# Editing a nanobody against a HIT domain-containing protein

The target was a HIT domain-containing protein from the Parcubacteria group: MTGLRSKEAEEEYREHKENGGLSKGCPLCSEKILKEFKHWKILKNRFPYDRIAQDHDMIVSMRHVKEGELTDEEFIELREIKNNFVFDSYQYVIESSMKQKSIPEHFHLHLVNTKD

The starting nanobody, numbered sequentially rather than by an antibody scheme, was: DVQLVESGGGLVQPGGSLRLSCAASGRTFKKYAMGWFRQAPGKEREFVVAISRRGRTEDAVSLEGRFTISRDNAKNTVYLQINSLRPEDTAVYYCASPHGGRFWDLPDEEVYKYWGQGTLVTVSS

Backbone model:
Amino acid sequence: MTGLRSKEAEEEYREHKENGGLSKGCPLCSEKILKEFKHWKILKNRFPYDRIAQDHDMIVSMRHVKEGELTDEEFIELREIKNNFVFDSYQYVIESSMKQKSIPEHFHLHLVNTKD
Amino acid sequence: DVQLVESGGGLVQPGGSLRLSCAASGRTFKKYAMGWFRQAPGKEREFVVAISRRGRTEDAVSLEGRFTISRDNAKNTVYLQINSLRPEDTAVYYCASPHGGRFWDLPDEEVYKYWGQGTLVTVSS
């Protein structure tokens, strides 16, 4: 998405995709975990929205599933994590629309602290 | 712009207590985390304690709970209560605030953008 990334960052992301980075299995399943919960994990976004973000992480379901496959227990914990943890660390929680998602098969939300 | 001004430093005796204040201006205070750091003569600045925008706290384990942070959002002020003061607590104490920053990263001074000028605490022997 060119509006949220610099031209340089967008080119790096495009090159990553063209080199098969997204097709080598789910990157959200294998990335380093910053924080772990029962059903969720927080990961650093390798390709941040650098035009707007000082910090850009993601909260990601532990299971590799779409939103429609999430259980009630997973949704309940997500709400608890947002209220009791995420909002202490991040200014914004951002959900991309389906057309803007790069990894629609593994549910995640963006966690962002903005630049000035 | 954001300004942080510490106060309350001074000379105290060992075993005493002291409360430092940090008045913030230039932004909506309740949206930001706050931290306290200190720098003893000849040493590197070190983390003391931090408080999230919603009141969750994290302190340096080596300080054994003697340092308590609190905030008063109506007064745009963060406080540092120091109990059981020891000579090694002699330092310049700095108030700081990040722009954003993950709560678990608040002990890392590099996430802090705004710094006060410091207030000196001297614990006599």

All structures and outcomes here are computed predictions, plausible but untested by experiment.

## R102G/K113R/Y114K

With R102G/K113R/Y114K, all in CDR3, the nanobody was predicted to bind far worse. Binder Arg102 had formed a salt bridge with target Asp57 and rested against target Tyr90, while binder Lys113 and Tyr114 had made little or no contact. Losing the arginine's charge and reach was the likeliest cause, though the variant could not be placed reliably on the target. The starting sequence remained the working design.

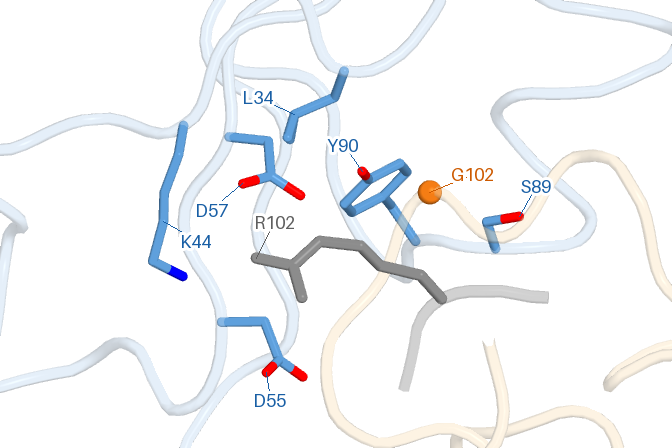
R102G is shown with the old side chain in gray, the new in orange, and target residues including Asp57 and Tyr90 in blue. Each close-up shows one of several predicted models, with close polar atoms joined by dashes; the text counts only contacts that most of the models share.

## S52R/F103L

The modelled interface deteriorated with S52R/F103L. Binder Ser52 had hydrogen-bonded to target Asp88, and the backbone of binder Phe103 to target Ser89. Arginine might seem a natural partner for aspartate, but it may not have fitted in a serine's space. The variant had no dependable binding position in which to check this, and the loss of the aromatic ring could also have mattered.

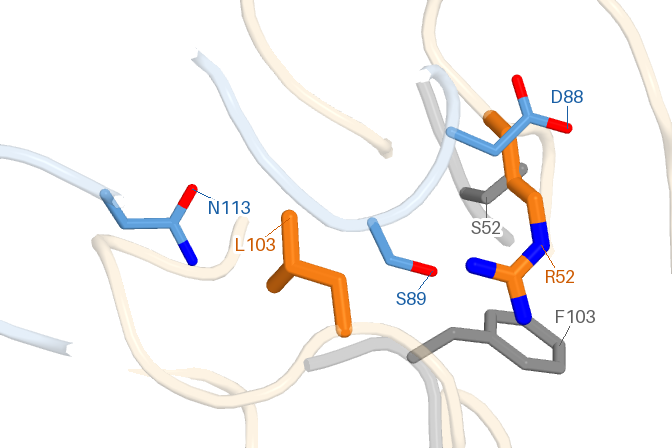
S52R/F103L beside target Asp88, Ser89 and Asn113.

## R53W/R56K

The CDR2 pair R53W/R56K improved the modelled interface and became the working design. Binder Trp53 kept the arginine's hydrogen bond to the backbone of target Phe87. Binder Lys56 stayed against target Asp88, trading contact with target Phe85 for a hydrogen bond to the backbone of Asn84. Target Asp88 also gained a salt bridge from binder Arg54 and contact with binder Phe103, suggesting that the pair helped the loops settle around it.

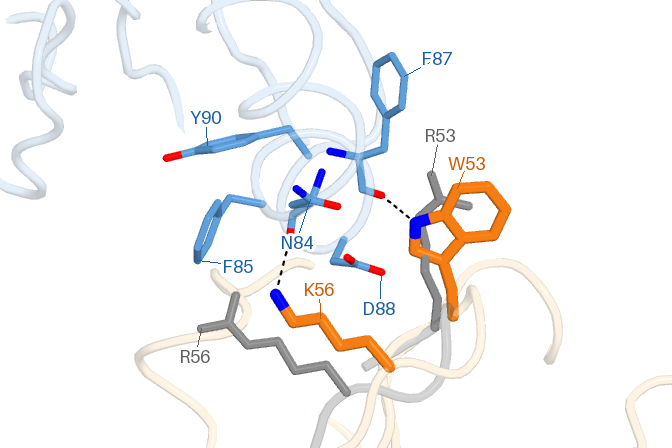
R53W/R56K with target Asn84, Phe85, Phe87 and Asp88.

## S52R/R102K

Predicted binding fell sharply with S52R/R102K, and no convincing complex emerged. In the working design, binder Ser52 hydrogen-bonded to target Asp88, while binder Arg102 bonded to target Asp57 and Tyr90. Lysine keeps the charge but lacks arginine's broad array of hydrogen-bond donors. That difference, crowding at binder position 52, or both could have been responsible.

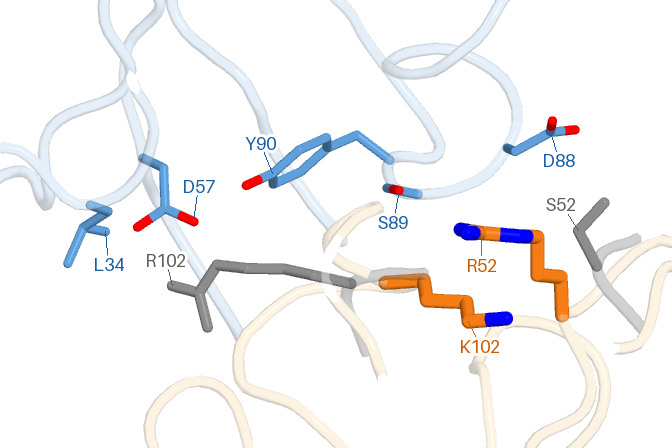
S52R/R102K near target Asp57, Asp88 and Tyr90.

## W53V/G100E

The W53V/G100E variant was expected to bind much worse, and its position on the target was uncertain. Binder Trp53 had bonded to the backbone of target Phe87, and binder Gly100 had grazed target Gln54, Asp55 and Asn113. A glutamate there may have been repelled by Asp55, although its effect could not be separated from that of shrinking the tryptophan.

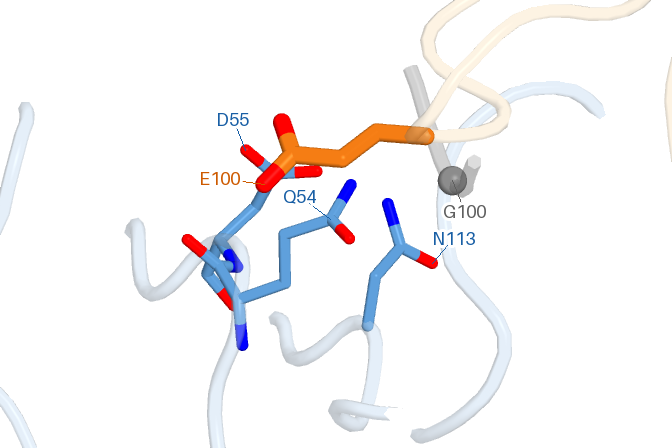
G100E, with the variant laid onto the earlier design's pose, near target Gln54, Asp55 and Asn113.

## G101H/Y114L

G101H/Y114L left predicted binding about the same and was not kept. Where binder Gly101 had made only light contact, histidine hydrogen-bonded to target Gln54, as did the backbone of binder Gly100. Binder Leu114 lost the tyrosine's faint contact with target Asp116. The added hydrogen bonds brought no net benefit, perhaps because polar groups must give up bonds to water to form them.

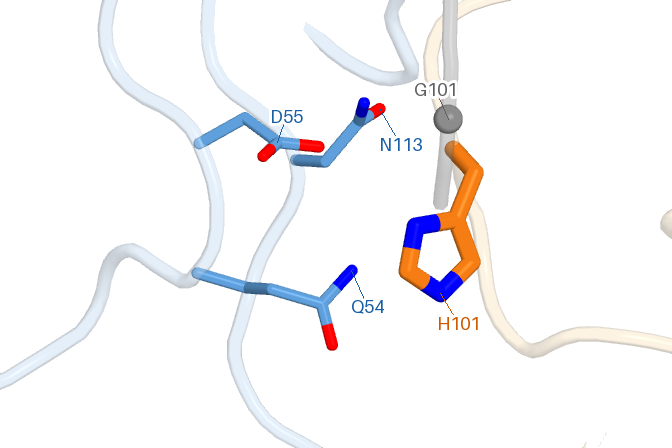
G101H beside target Gln54, Asp55 and Asn113.

## H99K/G100V

The modelled interface held roughly steady under H99K/G100V, so the working design stayed as it was. Binder His99 had hydrogen-bonded to target Gln54, Thr114 and Asp116, whereas lysine only brushed Gln54 and Asp116. Binder Val100 went beyond the glycine's light contacts, bonding through its backbone to target Gln54 and leaning on Gln91 and Asn113. Gains at one position may have offset losses at the other.

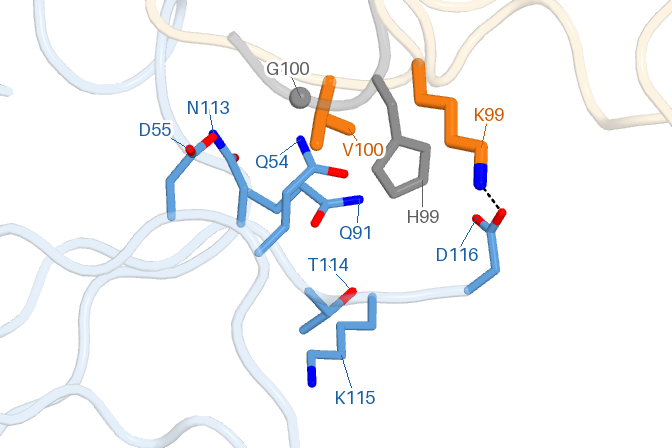
H99K/G100V among target Gln54, Gln91, Asn113, Thr114 and Asp116.

## R54H/F103Q

A large deterioration of the modelled interface followed R54H/F103Q, leaving no trustworthy bound arrangement. Binder Arg54 had formed a salt bridge with target Asp88, lain against Phe87 and bonded to the backbone of Asn83. Binder Phe103 had contacted target Asp88 and Ser89. Histidine is shorter than arginine and mostly neutral, and glutamine has no ring, so the pair probably weakened the hold of both loops on this helix.

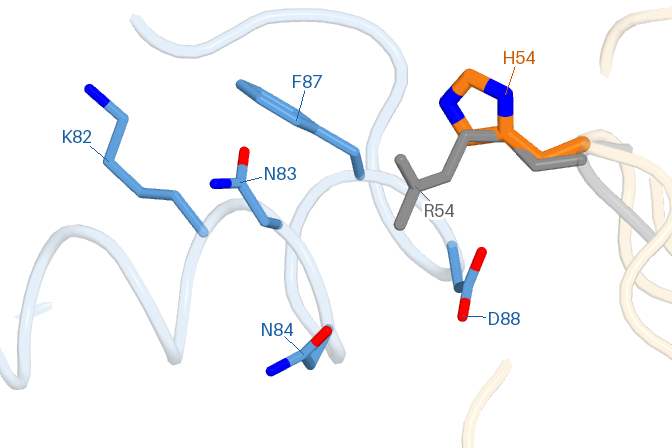
R54H next to target Asn83, Phe87 and Asp88.

## Y32F/H99K/G101V

Y32F/H99K/G101V was predicted to bind worse. Binder Phe32 lost the tyrosine's slight contact with target Gln91, and binder Val101, like glycine, only skimmed the surface. Binder Lys99 formed a salt bridge with target Asp116 but lacked the histidine's bonds to the target backbone at Thr114 and Asp116. These mixed changes did not single out a cause.

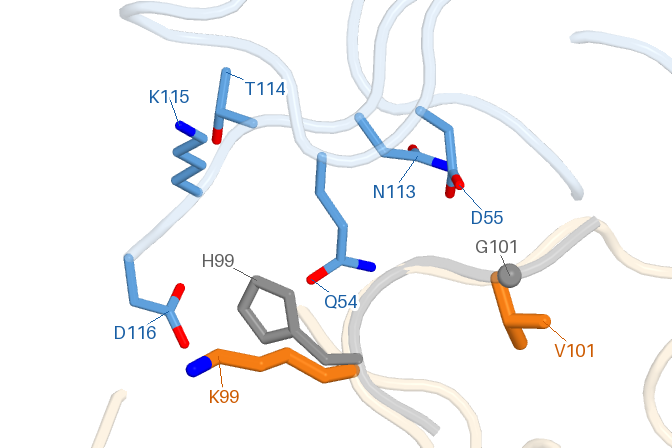
H99K and G101V with target Gln54, Asp55, Thr114 and Asp116.

## A33P/H99K/L106A

With A33P/H99K/L106A, the modelled interface improved greatly, and all three edits joined R53W/R56K in the working design. Binder positions 33 and 106 had no stable target contact before or after, and Lys99 exchanged the histidine's hydrogen bonds for a faint touch on target Gln54.

The gains appeared elsewhere in CDR1, where binder Thr28 hydrogen-bonded to target Asp116 and binder Lys31 to the backbone of target Thr114. Binder Trp104 meanwhile lost contact with target Lys35. The edits may have reshaped the loops, with proline restricting the backbone beside the new contacts. None was tested alone, and H99K had brought no improvement in its earlier combinations.

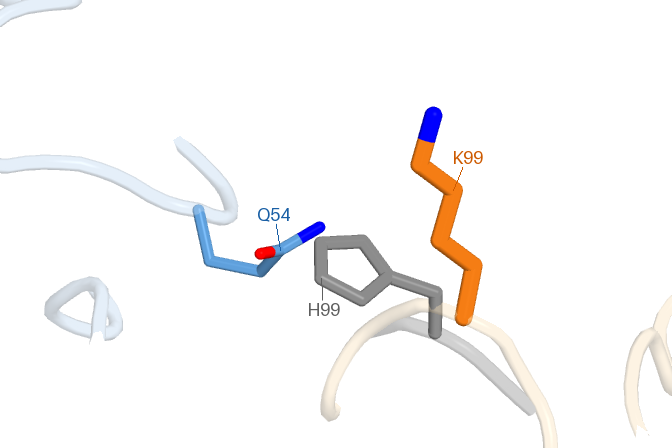
H99K near target Gln54, with the old binder laid onto the new pose.

## R54F/K99A

R54F/K99A lowered predicted binding relative to the new working design. Binder Phe54 made no lasting contact, giving up the arginine's salt bridge to target Asp88 and its bonds to the backbone of Asn83 and Phe87. Binder Trp53 also slipped off Asp88. Binder Ala99 gained a backbone hydrogen bond to target Gln54, apparently too little to compensate.

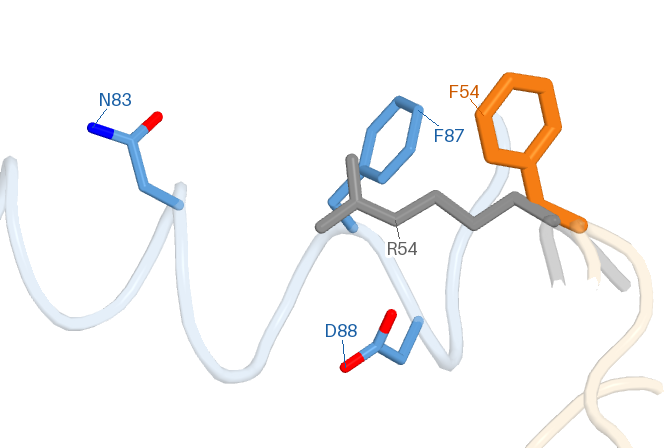
R54F beside target Asn83, Phe87 and Asp88.

## K99N/G101Y

Under K99N/G101Y, the modelled interface deteriorated severely. Binder Asn99 and Tyr101 both hydrogen-bonded to target Gln54, and the tyrosine also reached target Asn113 and Thr114. However, the glycine's backbone bond to target Asp55 disappeared, as did bonds from binder Thr28 to target Asp116 and from binder Lys31 to target Thr114. The bulky ring may have made its own contacts at the expense of CDR1.

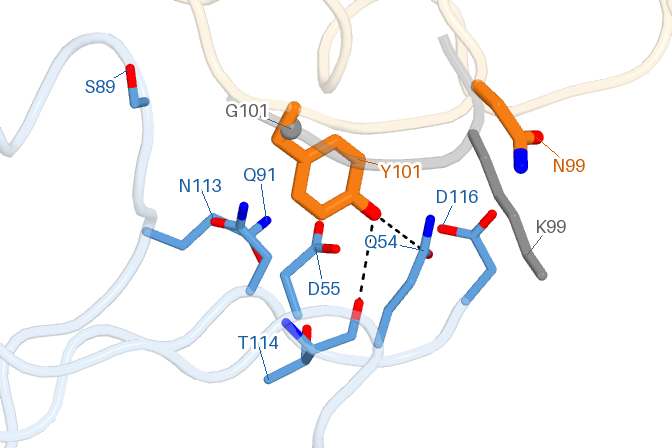
K99N/G101Y among target Gln54, Asp55, Asn113 and Thr114.

## R54S/K56N/R102K

The variant carrying R54S/K56N/R102K was expected to bind less well. Binder Ser54 and Asn56 hydrogen-bonded to the target's Phe87 backbone and Asp88 respectively, but both positions lost their salt bridges to Asp88. Binder Lys102 paired with target Asp57, where arginine had also reached Asp55. Reduced charge pairing plausibly outweighed the new contacts between binder Trp104 and target Lys35 and Ser89.

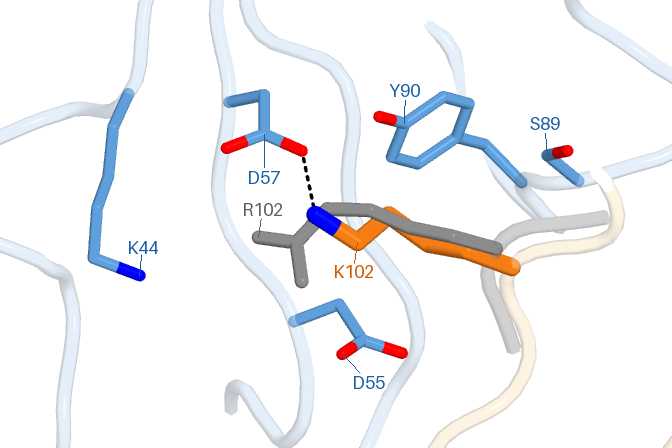
R102K with target Lys44, Asp55, Asp57 and Tyr90.

## W53I/G100Y

Computed binding was far worse for W53I/G100Y. Binder Ile53 sat against target Asp88 and Tyr90 but lost the tryptophan's bond to the Phe87 backbone and its contact with Gln91. Binder Tyr100 pressed on target Asp55, which lost its salt bridge to binder Arg102. Binder Thr28 and Arg54 also lost hydrogen bonds, suggesting a disturbance across all three loops.

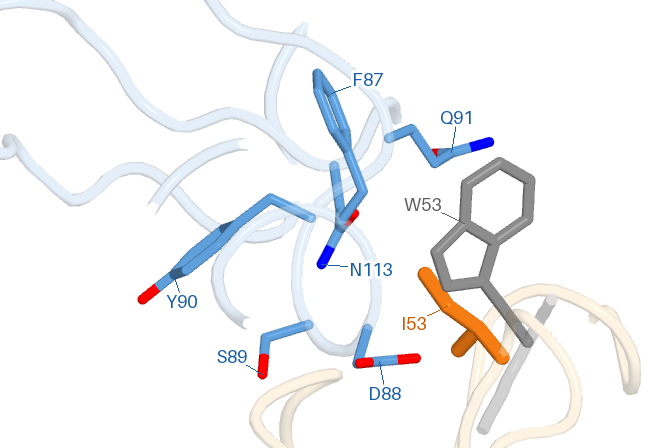
W53I near target Phe87, Asp88, Tyr90 and Gln91.

## S52A/R54K/G100F

S52A/R54K/G100F made the modelled interface much worse. Binder Ala52 loosened the serine's contact with target Asp88, and binder Lys54, despite its charge, retained only a glancing contact with target Phe87. Binder Phe100 lay against target Asp55, which glycine had hardly reached. Binder Trp53 shifted from target Asp88 toward Ser89 and Tyr90, and CDR1 lost hydrogen bonds to target Asp116. Losing the arginine's network probably contributed, though the other edits may have too.

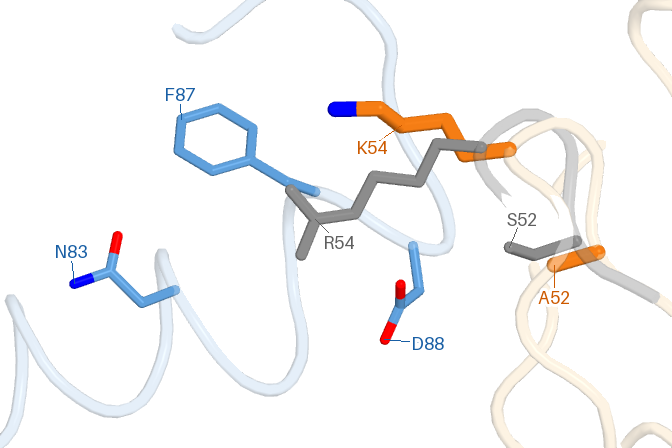
S52A and R54K beside target Asn83, Phe87 and Asp88.

## The final design: A33P/R53W/R56K/H99K/L106A

The best design overall combined R53W/R56K with A33P/H99K/L106A: DVQLVESGGGLVQPGGSLRLSCAASGRTFKKYPMGWFRQAPGKEREFVVAISWRGKTEDAVSLEGRFTISRDNAKNTVYLQINSLRPEDTAVYYCASPKGGRFWDAPDEEVYKYWGQGTLVTVSS

It was predicted to bind far better than the starting nanobody, with moderate confidence in the modelled interface.

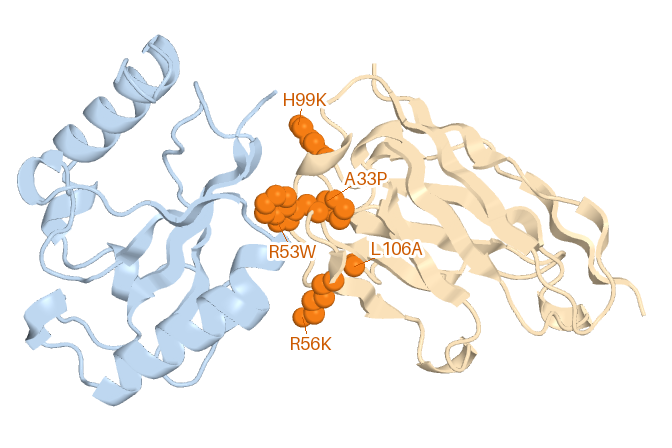
The final complex, with the target in pale blue, the binder in pale orange and side chains that differ from the start as orange spheres.

## What this target wants from a binder

The predictions favored positive side chains facing the target's aspartates. Binder Arg54 and Lys56 paired with target Asp88, and binder Arg102 with target Asp55 and Asp57. Binder Lys31 paired with target Asp116, supported by hydrogen bonds from the binder's Thr28 and Tyr32. Arginine seemed preferable at binder positions 54 and 102, since every variant replacing either fared worse, even with lysine, although other edits were always present.

Aromatic side chains supplied much of the packing, with binder Trp53 and Phe103 against target Asp88, and binder Trp104 over target Ile42, Phe85 and Tyr90. The predictions also favored a small serine at binder position 52, and Pro33, Lys99 and Ala106 as a set, despite their scant direct contact.

The computed outcomes argued against arginine at binder position 52, valine or isoleucine at 53, glutamate or aromatic rings at 100, and valine or tyrosine at 101. Val100 and His101 were tolerated in their combinations, but no variant replacing either glycine came out ahead. Overall, the predictions favored keeping all three loops engaged over adding contacts at any one position.